The starting design was an antibody Fv modelled against a largely helical face of a stress-response A/B barrel domain-containing protein from Photorhabdus, with VL supplying most of the contacts.

Target sequence: MIRHILLLKFTPEIKEQQLMTIRDTAISMQYRINGISSVEWGGNVSSENKNKGFTHAITMTFDDHNAISSYLSHPVHDELKDLLIDSVDDIIVFDYEV

Starting design: VH: QVQLQESGPGLVKPSETLSLTCTVSGFSVTSPEQHWVRQAPGKGLEWLGVIGHDGSTVYNTPFTSRLTISVDTSKNQFSLKLSSVTAADTAVYYCARLGLLYFDHWGQGTLVTVSS VL: EIVLTQSPDFQSVTPKEKVTITCRASQSVLSHLHWYQQKPDQSPKLLIKHISELASGIPSRFSGSGSGTDFTLTINSLEAEDAATYYCQQAILLPVTFGQGTKLEIK

This is the structural model for those sequences.
């Protein structure tokens, strides 16, 4: 299995409705895209002050490399990118095998 | 501008195949998802099926044995074939584009009457 | 399959009144509940997306609210041109489903 992690640094102008739309769009992918076994969303709860301005995470678990490759080419992935591009200052993407 | 336009015969005989084409402009027919929805006279909206960016299809359960949705990327068109039609298939047929899980653009609709 | 149930099926309303239409989902659709307006002999028109976001060109007298399974479309001061049938819709799960529709007439 492949874990695909996005750490998100949002612009200061982001509104609560925009956050909820991004969260719910990411979560909905597990119901619409084959090969996604789970999608998680969370805000930073660490008290260590080491999040470097990244406040939220999306964690997706894929069945295999073919599943994540299919996701990256899926039009829903482009829709999520469009939601994010005006809302984020930076993204960290980190993938690992489980 | 994004546009979808249905075309095809307005009259089909019972037991024959209903065949419609949707011509799209302002976007690629392979992106995002292309759907067919119908509406019987005086009734609500009924989803028929979808063709995805990779050519894969999902059909609504009542239609799985009779419905075929296909794409012609060279003409920027997608099409619907519904076999073995009856009077119950009389409806306005819409093609529509689904974006972030909502239909952002609809064709004007075409009435297909099934009558002998 | 996610069933969307609208209420009422039909409402006769006076201009300038506030109109409320409800949509209840048989299971959570998250924020992916959308509303369409359909006038006679026309295709559906996107009215509200993601519960409360007005589509481009939609007058501010329209608003949406709700969460999870219970949603509301509100027309704050009804105008004559708002006489139409209104549908809620989800596509979080296939098949895509619509509410049965709510027809608004002007008294």
């Amino acid at each position: 299995m492949i874990r695909h992690i996005l750490l998100l640094k949002f612009t200061p102008e982001i509104k609560e409705q925009q956050l909820m739309t991004i969260r719910d769009t990411a979560i909905s992918m597990q119901y619409r895209i084959n090969g996604i076994s789970s999608v998680e969303w969370g805000g930073n709860v660490s008290s260590e002050n080491k999040n470097k301005g990244f406040t939220h995470a999306i964690t997706m678990t894929f069945d295999d490399h073919n599943a994540i490759s299919s996701y990256l080419s899926h039009p829903v992935h482009d829709e999520l990118k469009d939601l994010l591009i005006d809302s984020v200052d930076d993204i960290i993407v980190f993938d690992y095998e489980v | 501008q994004v546009q979808l336009q249905e075309s095809g015969p307005g009259l089909v005989k019972p037991s024959e195949t209903l065949s419609l084409t949707c011509t799209v402009s302002g976007f690629s027919v392979t992106s995002p998802e292309q759907h067919w929805v119908r509406q019987a006279p005086g009734k609500g909206l009924e989803w028929l099926g979808v063709i995805g960016h990779d050519g894969s299809t999902v059909y609504n359960t009542p239609f799985t044995s009779r419905l075929t949705i296909s794409v012609d990327t060279s003409k920027n068109q997608f099409s619907l074939k519904l076999s073995s039609v009856t009077a119950a298939d009389t409806a306005v047929y819409y093609c529509a584009r689904l974006g972030l899980l909502y239909f952002d653009h609809w064709g004007q609709g075409t009435l297909v009457t099934v009558s002998s | 399959e996610i069933v969307l149930t609208q209420s009422p099926d039909f409402q006769s309303v006076t201009p300038k009144e506030k109109v409320t239409i409800t949509c209840r989902a048989s299971q959570s659709v998250l924020s992916h509940l959308h509303w369409y307006q359909q006038k006679p002999d026309q295709s559906p028109k996107l009215l509200i997306k993601h519960i409360s976001e007005l589509a481009s060109g939609i007058p501010s007298r329209f608003s949406g609210s709700g969460s999870g399974t219970d949603f509301t479309l509100t027309i704050n001061s009804l105008e004559a041109e708002d006489a139409a049938t209104y549908y809620c819709q989800q596509a979080i799960l296939l098949p895509v489903t619509f509410g049965q529709g709510t027809k608004l007439e002007i008294k």

With each chain numbered sequentially, VL L30, S31 and H32 in CDR-L1 gathered around target D24, while VL H50 and E53 in CDR-L2 met target T21. CDR-L3 covered target S28, Y31 and R32, and that arginine also formed a salt bridge with VH E33. Further along, VH H53 rested on target H74 and P75, and VH L100 on target E79 and L83. All structures here, and every verdict on binding, came from computation rather than measurement.

The first step, VL S52G in CDR-L2, left predicted affinity about the same. The serine had only grazed target Q17, and glycine made no lasting contact, so there was probably little to lose. The starting design remained the baseline, which only an improvement could displace.

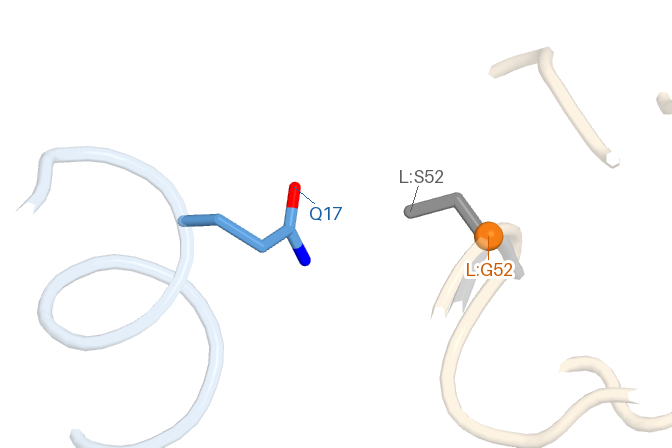
VL S52G near target Q17, with the old side chain in gray, the new one in orange and target residues in blue. These views use one predicted model apiece and draw its polar contacts as dashes; only those that persist from model to model count as bonds in the text.

VH L100N, in CDR-H3, was predicted to diminish binding sharply. Leucine had lain against target E79 and L83, and with asparagine the Fv could not be placed reliably. A short, polar amide may be a poor match for that partly hydrophobic patch.

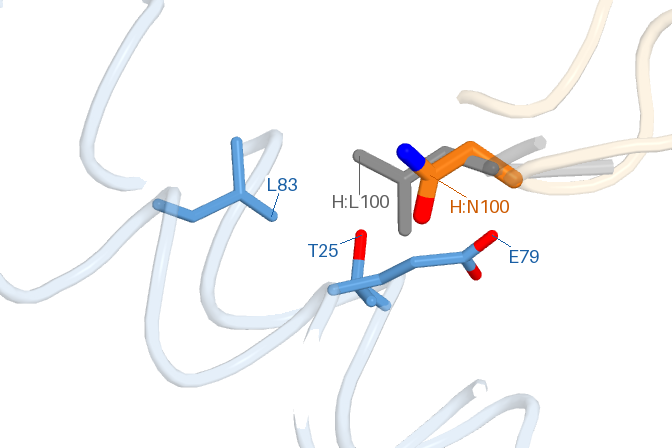
VH L100N with target T25, E79 and L83.

At the same position, VH L100H was roughly level with the baseline by the score. Histidine stayed against target E79 and added a backbone hydrogen bond to it, but the contact with target L83 disappeared, as did that between VL L30 and target I27. Gains and losses may have cancelled.

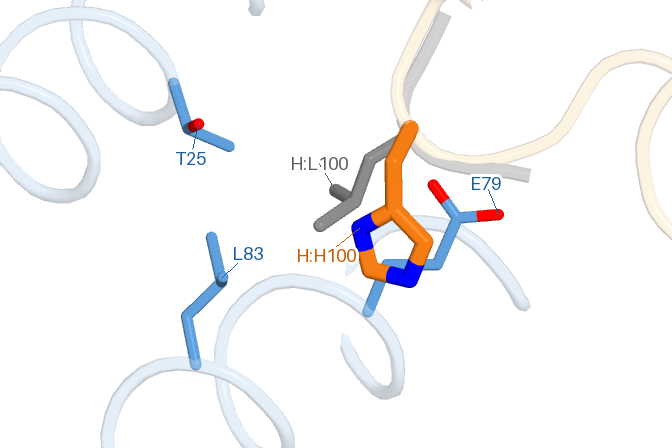
VH L100H with target T25, E79 and L83.

The next step paired VH L98Y with VL L94Q, and predicted affinity was far lower. Both leucines had bordered target R32, VL L94 pressing against it and VH L98 just reaching it. The variant had no dependable pose. Crowding by the tyrosine or loss of a nonpolar surface beside the arginine could be responsible, but the replacements were not tested apart.

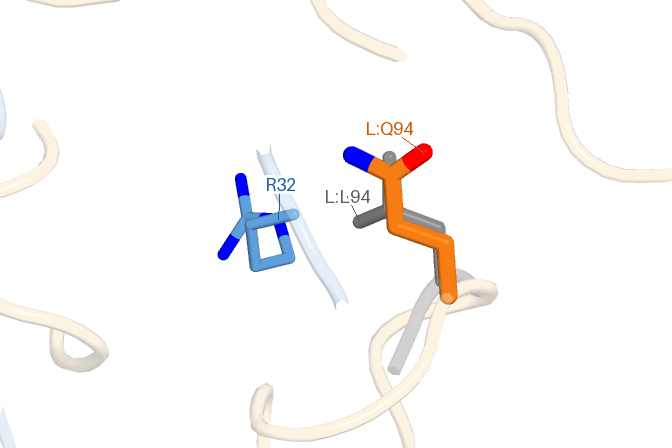
VL L94Q beside target R32, with the variant superimposed on the earlier design's pose.

VH L100T made no appreciable difference to predicted binding. Threonine gave up leucine's packing on target E79 and L83, leaned on target T25 instead, and hydrogen-bonded to E79 through both backbone and side chain. Polarity alone therefore seems not to explain the asparagine result, since polar residues that found compensating contacts were tolerated. Leucine stayed in the baseline.

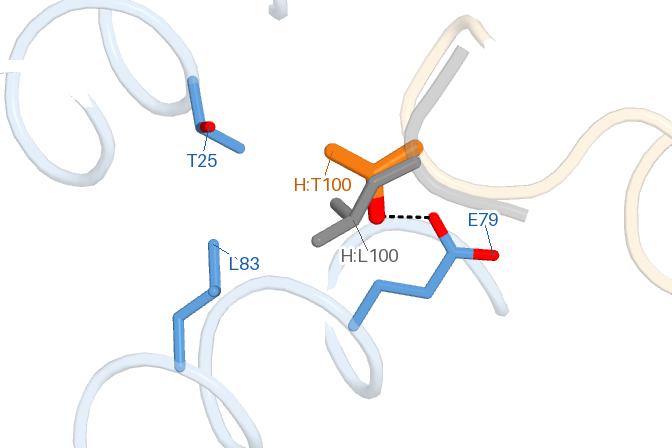
VH L100T with target T25, E79 and L83.

Together, VH P32L and VH E33L in CDR-H1 were far inferior by the score. The proline had only skimmed target P75 and E79, whereas the glutamate had paired with target R32. No convincing complex emerged. Loss of the salt bridge is the likelier cause, although this step did not isolate it.

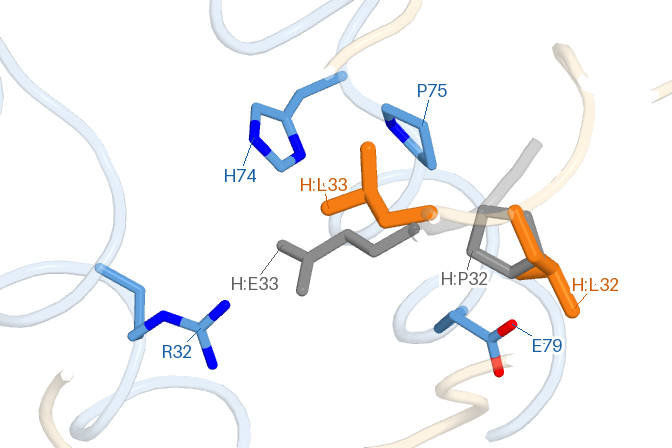
VH P32L and E33L, overlaid on the earlier design's pose, with target R32, H74, P75 and E79.

With VL H32F, predicted affinity held about steady. Phenylalanine kept the packing on target D24 and T25 but could not reproduce histidine's hydrogen bond to the D24 backbone. VL S31 also stopped packing against target D24, and VL H50 against target T21. A ring here may matter more than the hydrogen bond, but the replacement was not kept.

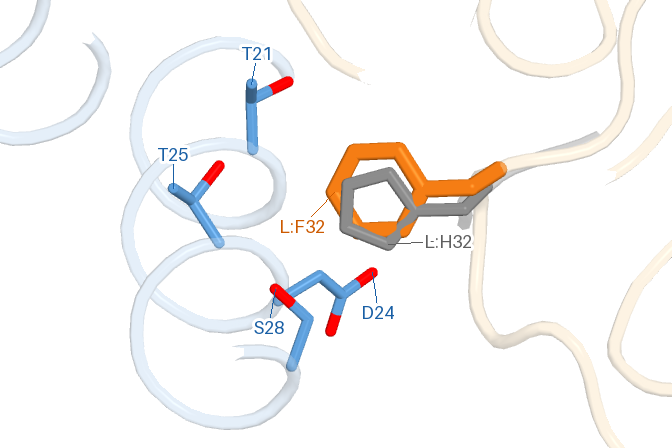
VL H32F among target T21, D24, T25 and S28.

VL L93G, in CDR-L3, was predicted to diminish binding greatly. The leucine had sat against target Y31, and without it the binding mode became uncertain. Glycine removes that hydrophobic contact and may also loosen a loop whose neighbouring residues hold target R32.

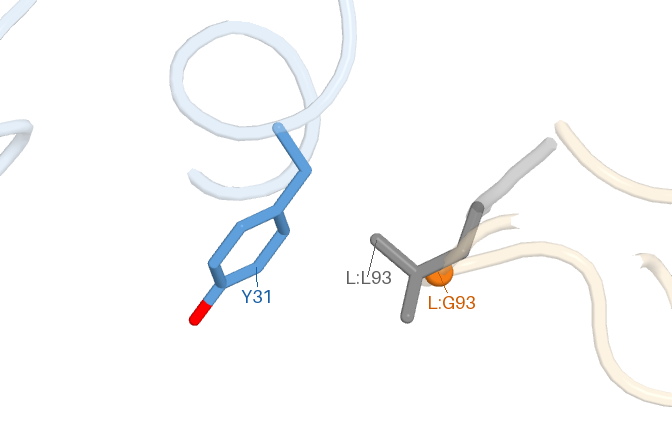
VL L93G beside target Y31.

VH P32R was predicted to boost binding. Where proline had made only glancing contact with target P75 and E79, arginine formed a salt bridge with E79. Its length and positive charge plausibly let it use a carboxylate that the starting design had left without a charged partner. This variant became the baseline.

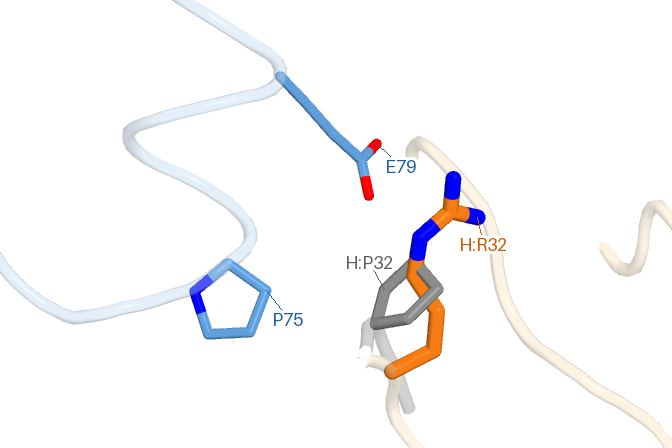
VH P32R with target P75 and E79.

On that background, VL L30T gave a much lower predicted affinity. Leucine had spanned target D24 and I27, and the threonine variant could not be positioned with confidence. The shorter, more polar side chain probably could not cover the isoleucine, though lost contact alone is an incomplete explanation, because VH L100H had shed the same contact at no evident cost.

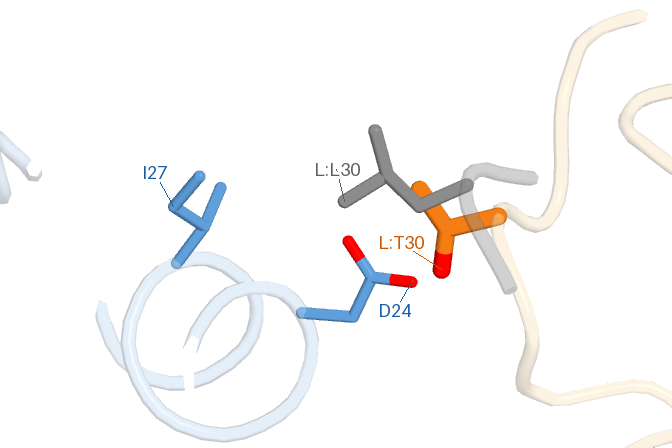
VL L30T with target D24 and I27.

Combining VH G99K with VL L94Y produced a design superior by the score. Tyrosine kept the packing on target R32 and added a hydrogen bond to it. Lysine, like the glycine before it, only brushed target E79, but neighbouring VH L100 gained a backbone hydrogen bond to that glutamate. This step alone could not apportion credit, and both replacements entered the baseline.

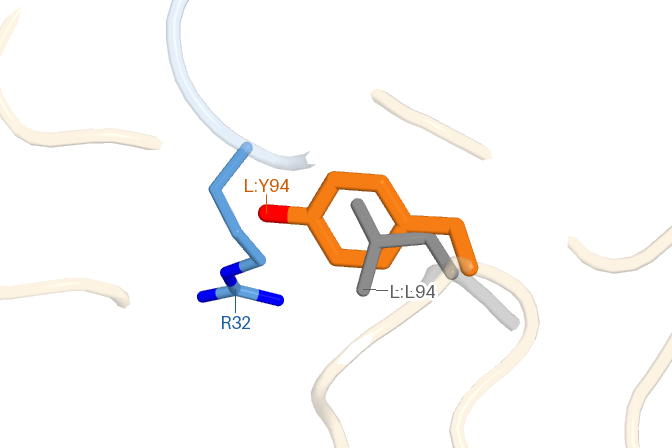
VL L94Y beside target R32.

VL H50T with VL Y94S came out far inferior to that baseline by the score. Histidine had rested on target T21, and tyrosine had both packed against and hydrogen-bonded to target R32. There was no trustworthy pose to inspect, but exchanging two rings for small hydroxyl side chains presumably stripped away contact surface. Either replacement could have dominated.

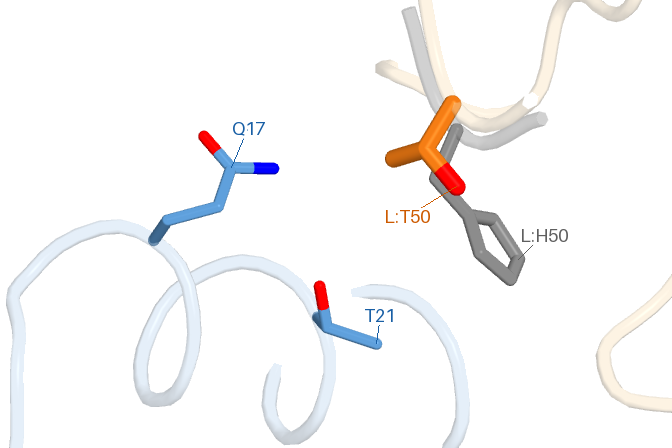
VL H50T with target Q17 and T21.

In CDR-H2, VH G52D left predicted binding essentially unchanged. Glycine had no consistent contact with the target, and aspartate reached only the edge of target H74, apparently too little to matter. The baseline kept its glycine.

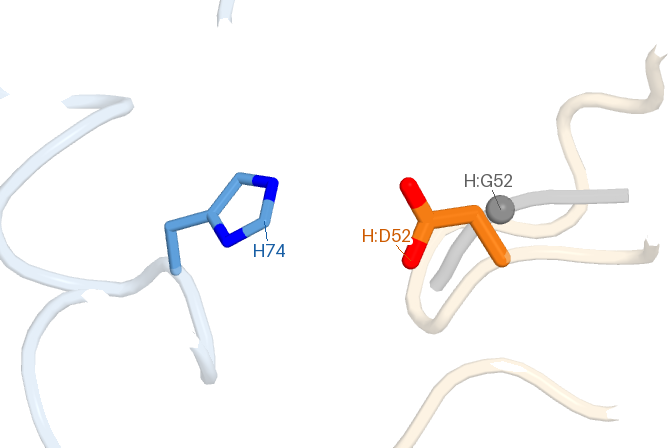
VH G52D near target H74.

Next door, VH H53Q made predicted affinity far lower. Glutamine retained histidine's packing on target H74 and P75 and added a hydrogen bond to H74, while VL H32 gained one to the backbone of target T25. These contacts do not explain the loss, and they show that extra hydrogen bonds need not mean a better prediction.

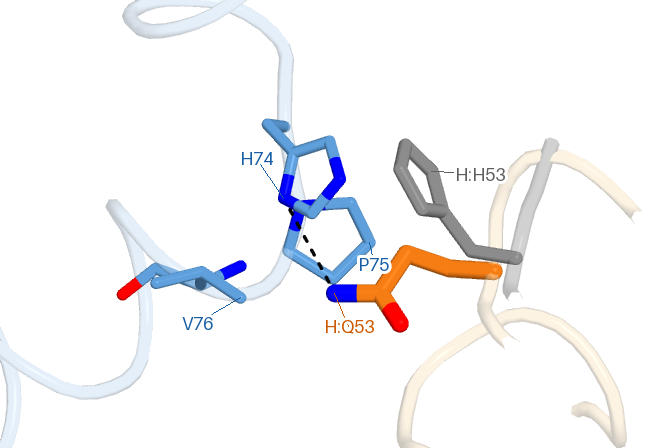
VH H53Q with target H74, P75 and V76.

VL Y94L, a return to the starting residue, gave higher predicted affinity and was kept. Leucine still lay against target R32, but the tyrosine's hydrogen bond was gone, as was the packing of VH L101 on that arginine, so the contacts offer no clear reason for the gain. This design differed from the earlier VH P32R baseline only by VH G99K, which points to the lysine as the useful half of that paired replacement, perhaps through its charge near target E79 or an effect on loop shape.

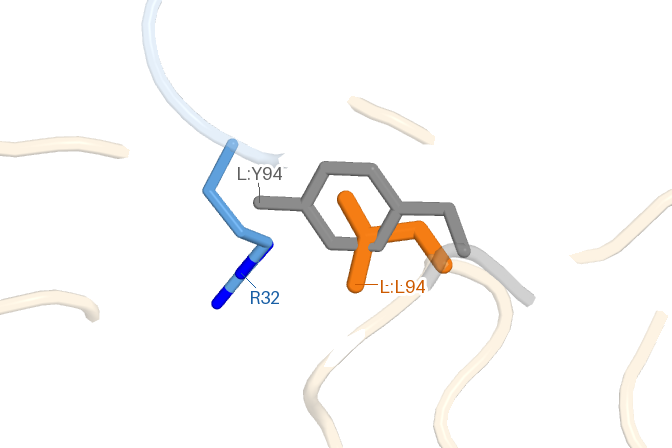
VL Y94L beside target R32.

The best design of the series thus carried VH P32R and VH G99K. It was far superior to the start by the score, and its interface was predicted with moderate confidence.

Final design: VH: QVQLQESGPGLVKPSETLSLTCTVSGFSVTSREQHWVRQAPGKGLEWLGVIGHDGSTVYNTPFTSRLTISVDTSKNQFSLKLSSVTAADTAVYYCARLKLLYFDHWGQGTLVTVSS VL: EIVLTQSPDFQSVTPKEKVTITCRASQSVLSHLHWYQQKPDQSPKLLIKHISELASGIPSRFSGSGSGTDFTLTINSLEAEDAATYYCQQAILLPVTFGQGTKLEIK

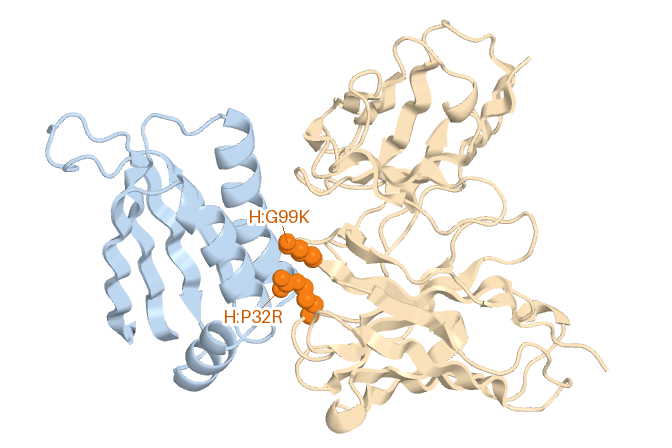
The whole final complex, with the target in pale blue, the binder in pale orange and the side chains changed by VH P32R and G99K as orange spheres.

Overall, the predictions favored complementary charges on this helical face: arginine at VH 32 to pair with target E79, lysine nearby at VH 99, and glutamate at VH 33 opposite target R32, although that glutamate was never changed alone. They also favored leucines at VL 30 against target D24 and I27, at VL 93 against target Y31, and at VL 94 against target R32, where leucine outranked tyrosine. Over target H74 and P75, VH 53 did much better as histidine than as glutamine. There was more latitude at VL 32, which accepted either ring tried, at position 52 of both VH and VL, and at VH 100, where leucine, histidine and threonine were comparable. The predictions argued against asparagine at VH 100, against shrinking the contacting VL leucines or making them polar, and against choosing a replacement merely because it adds a hydrogen bond.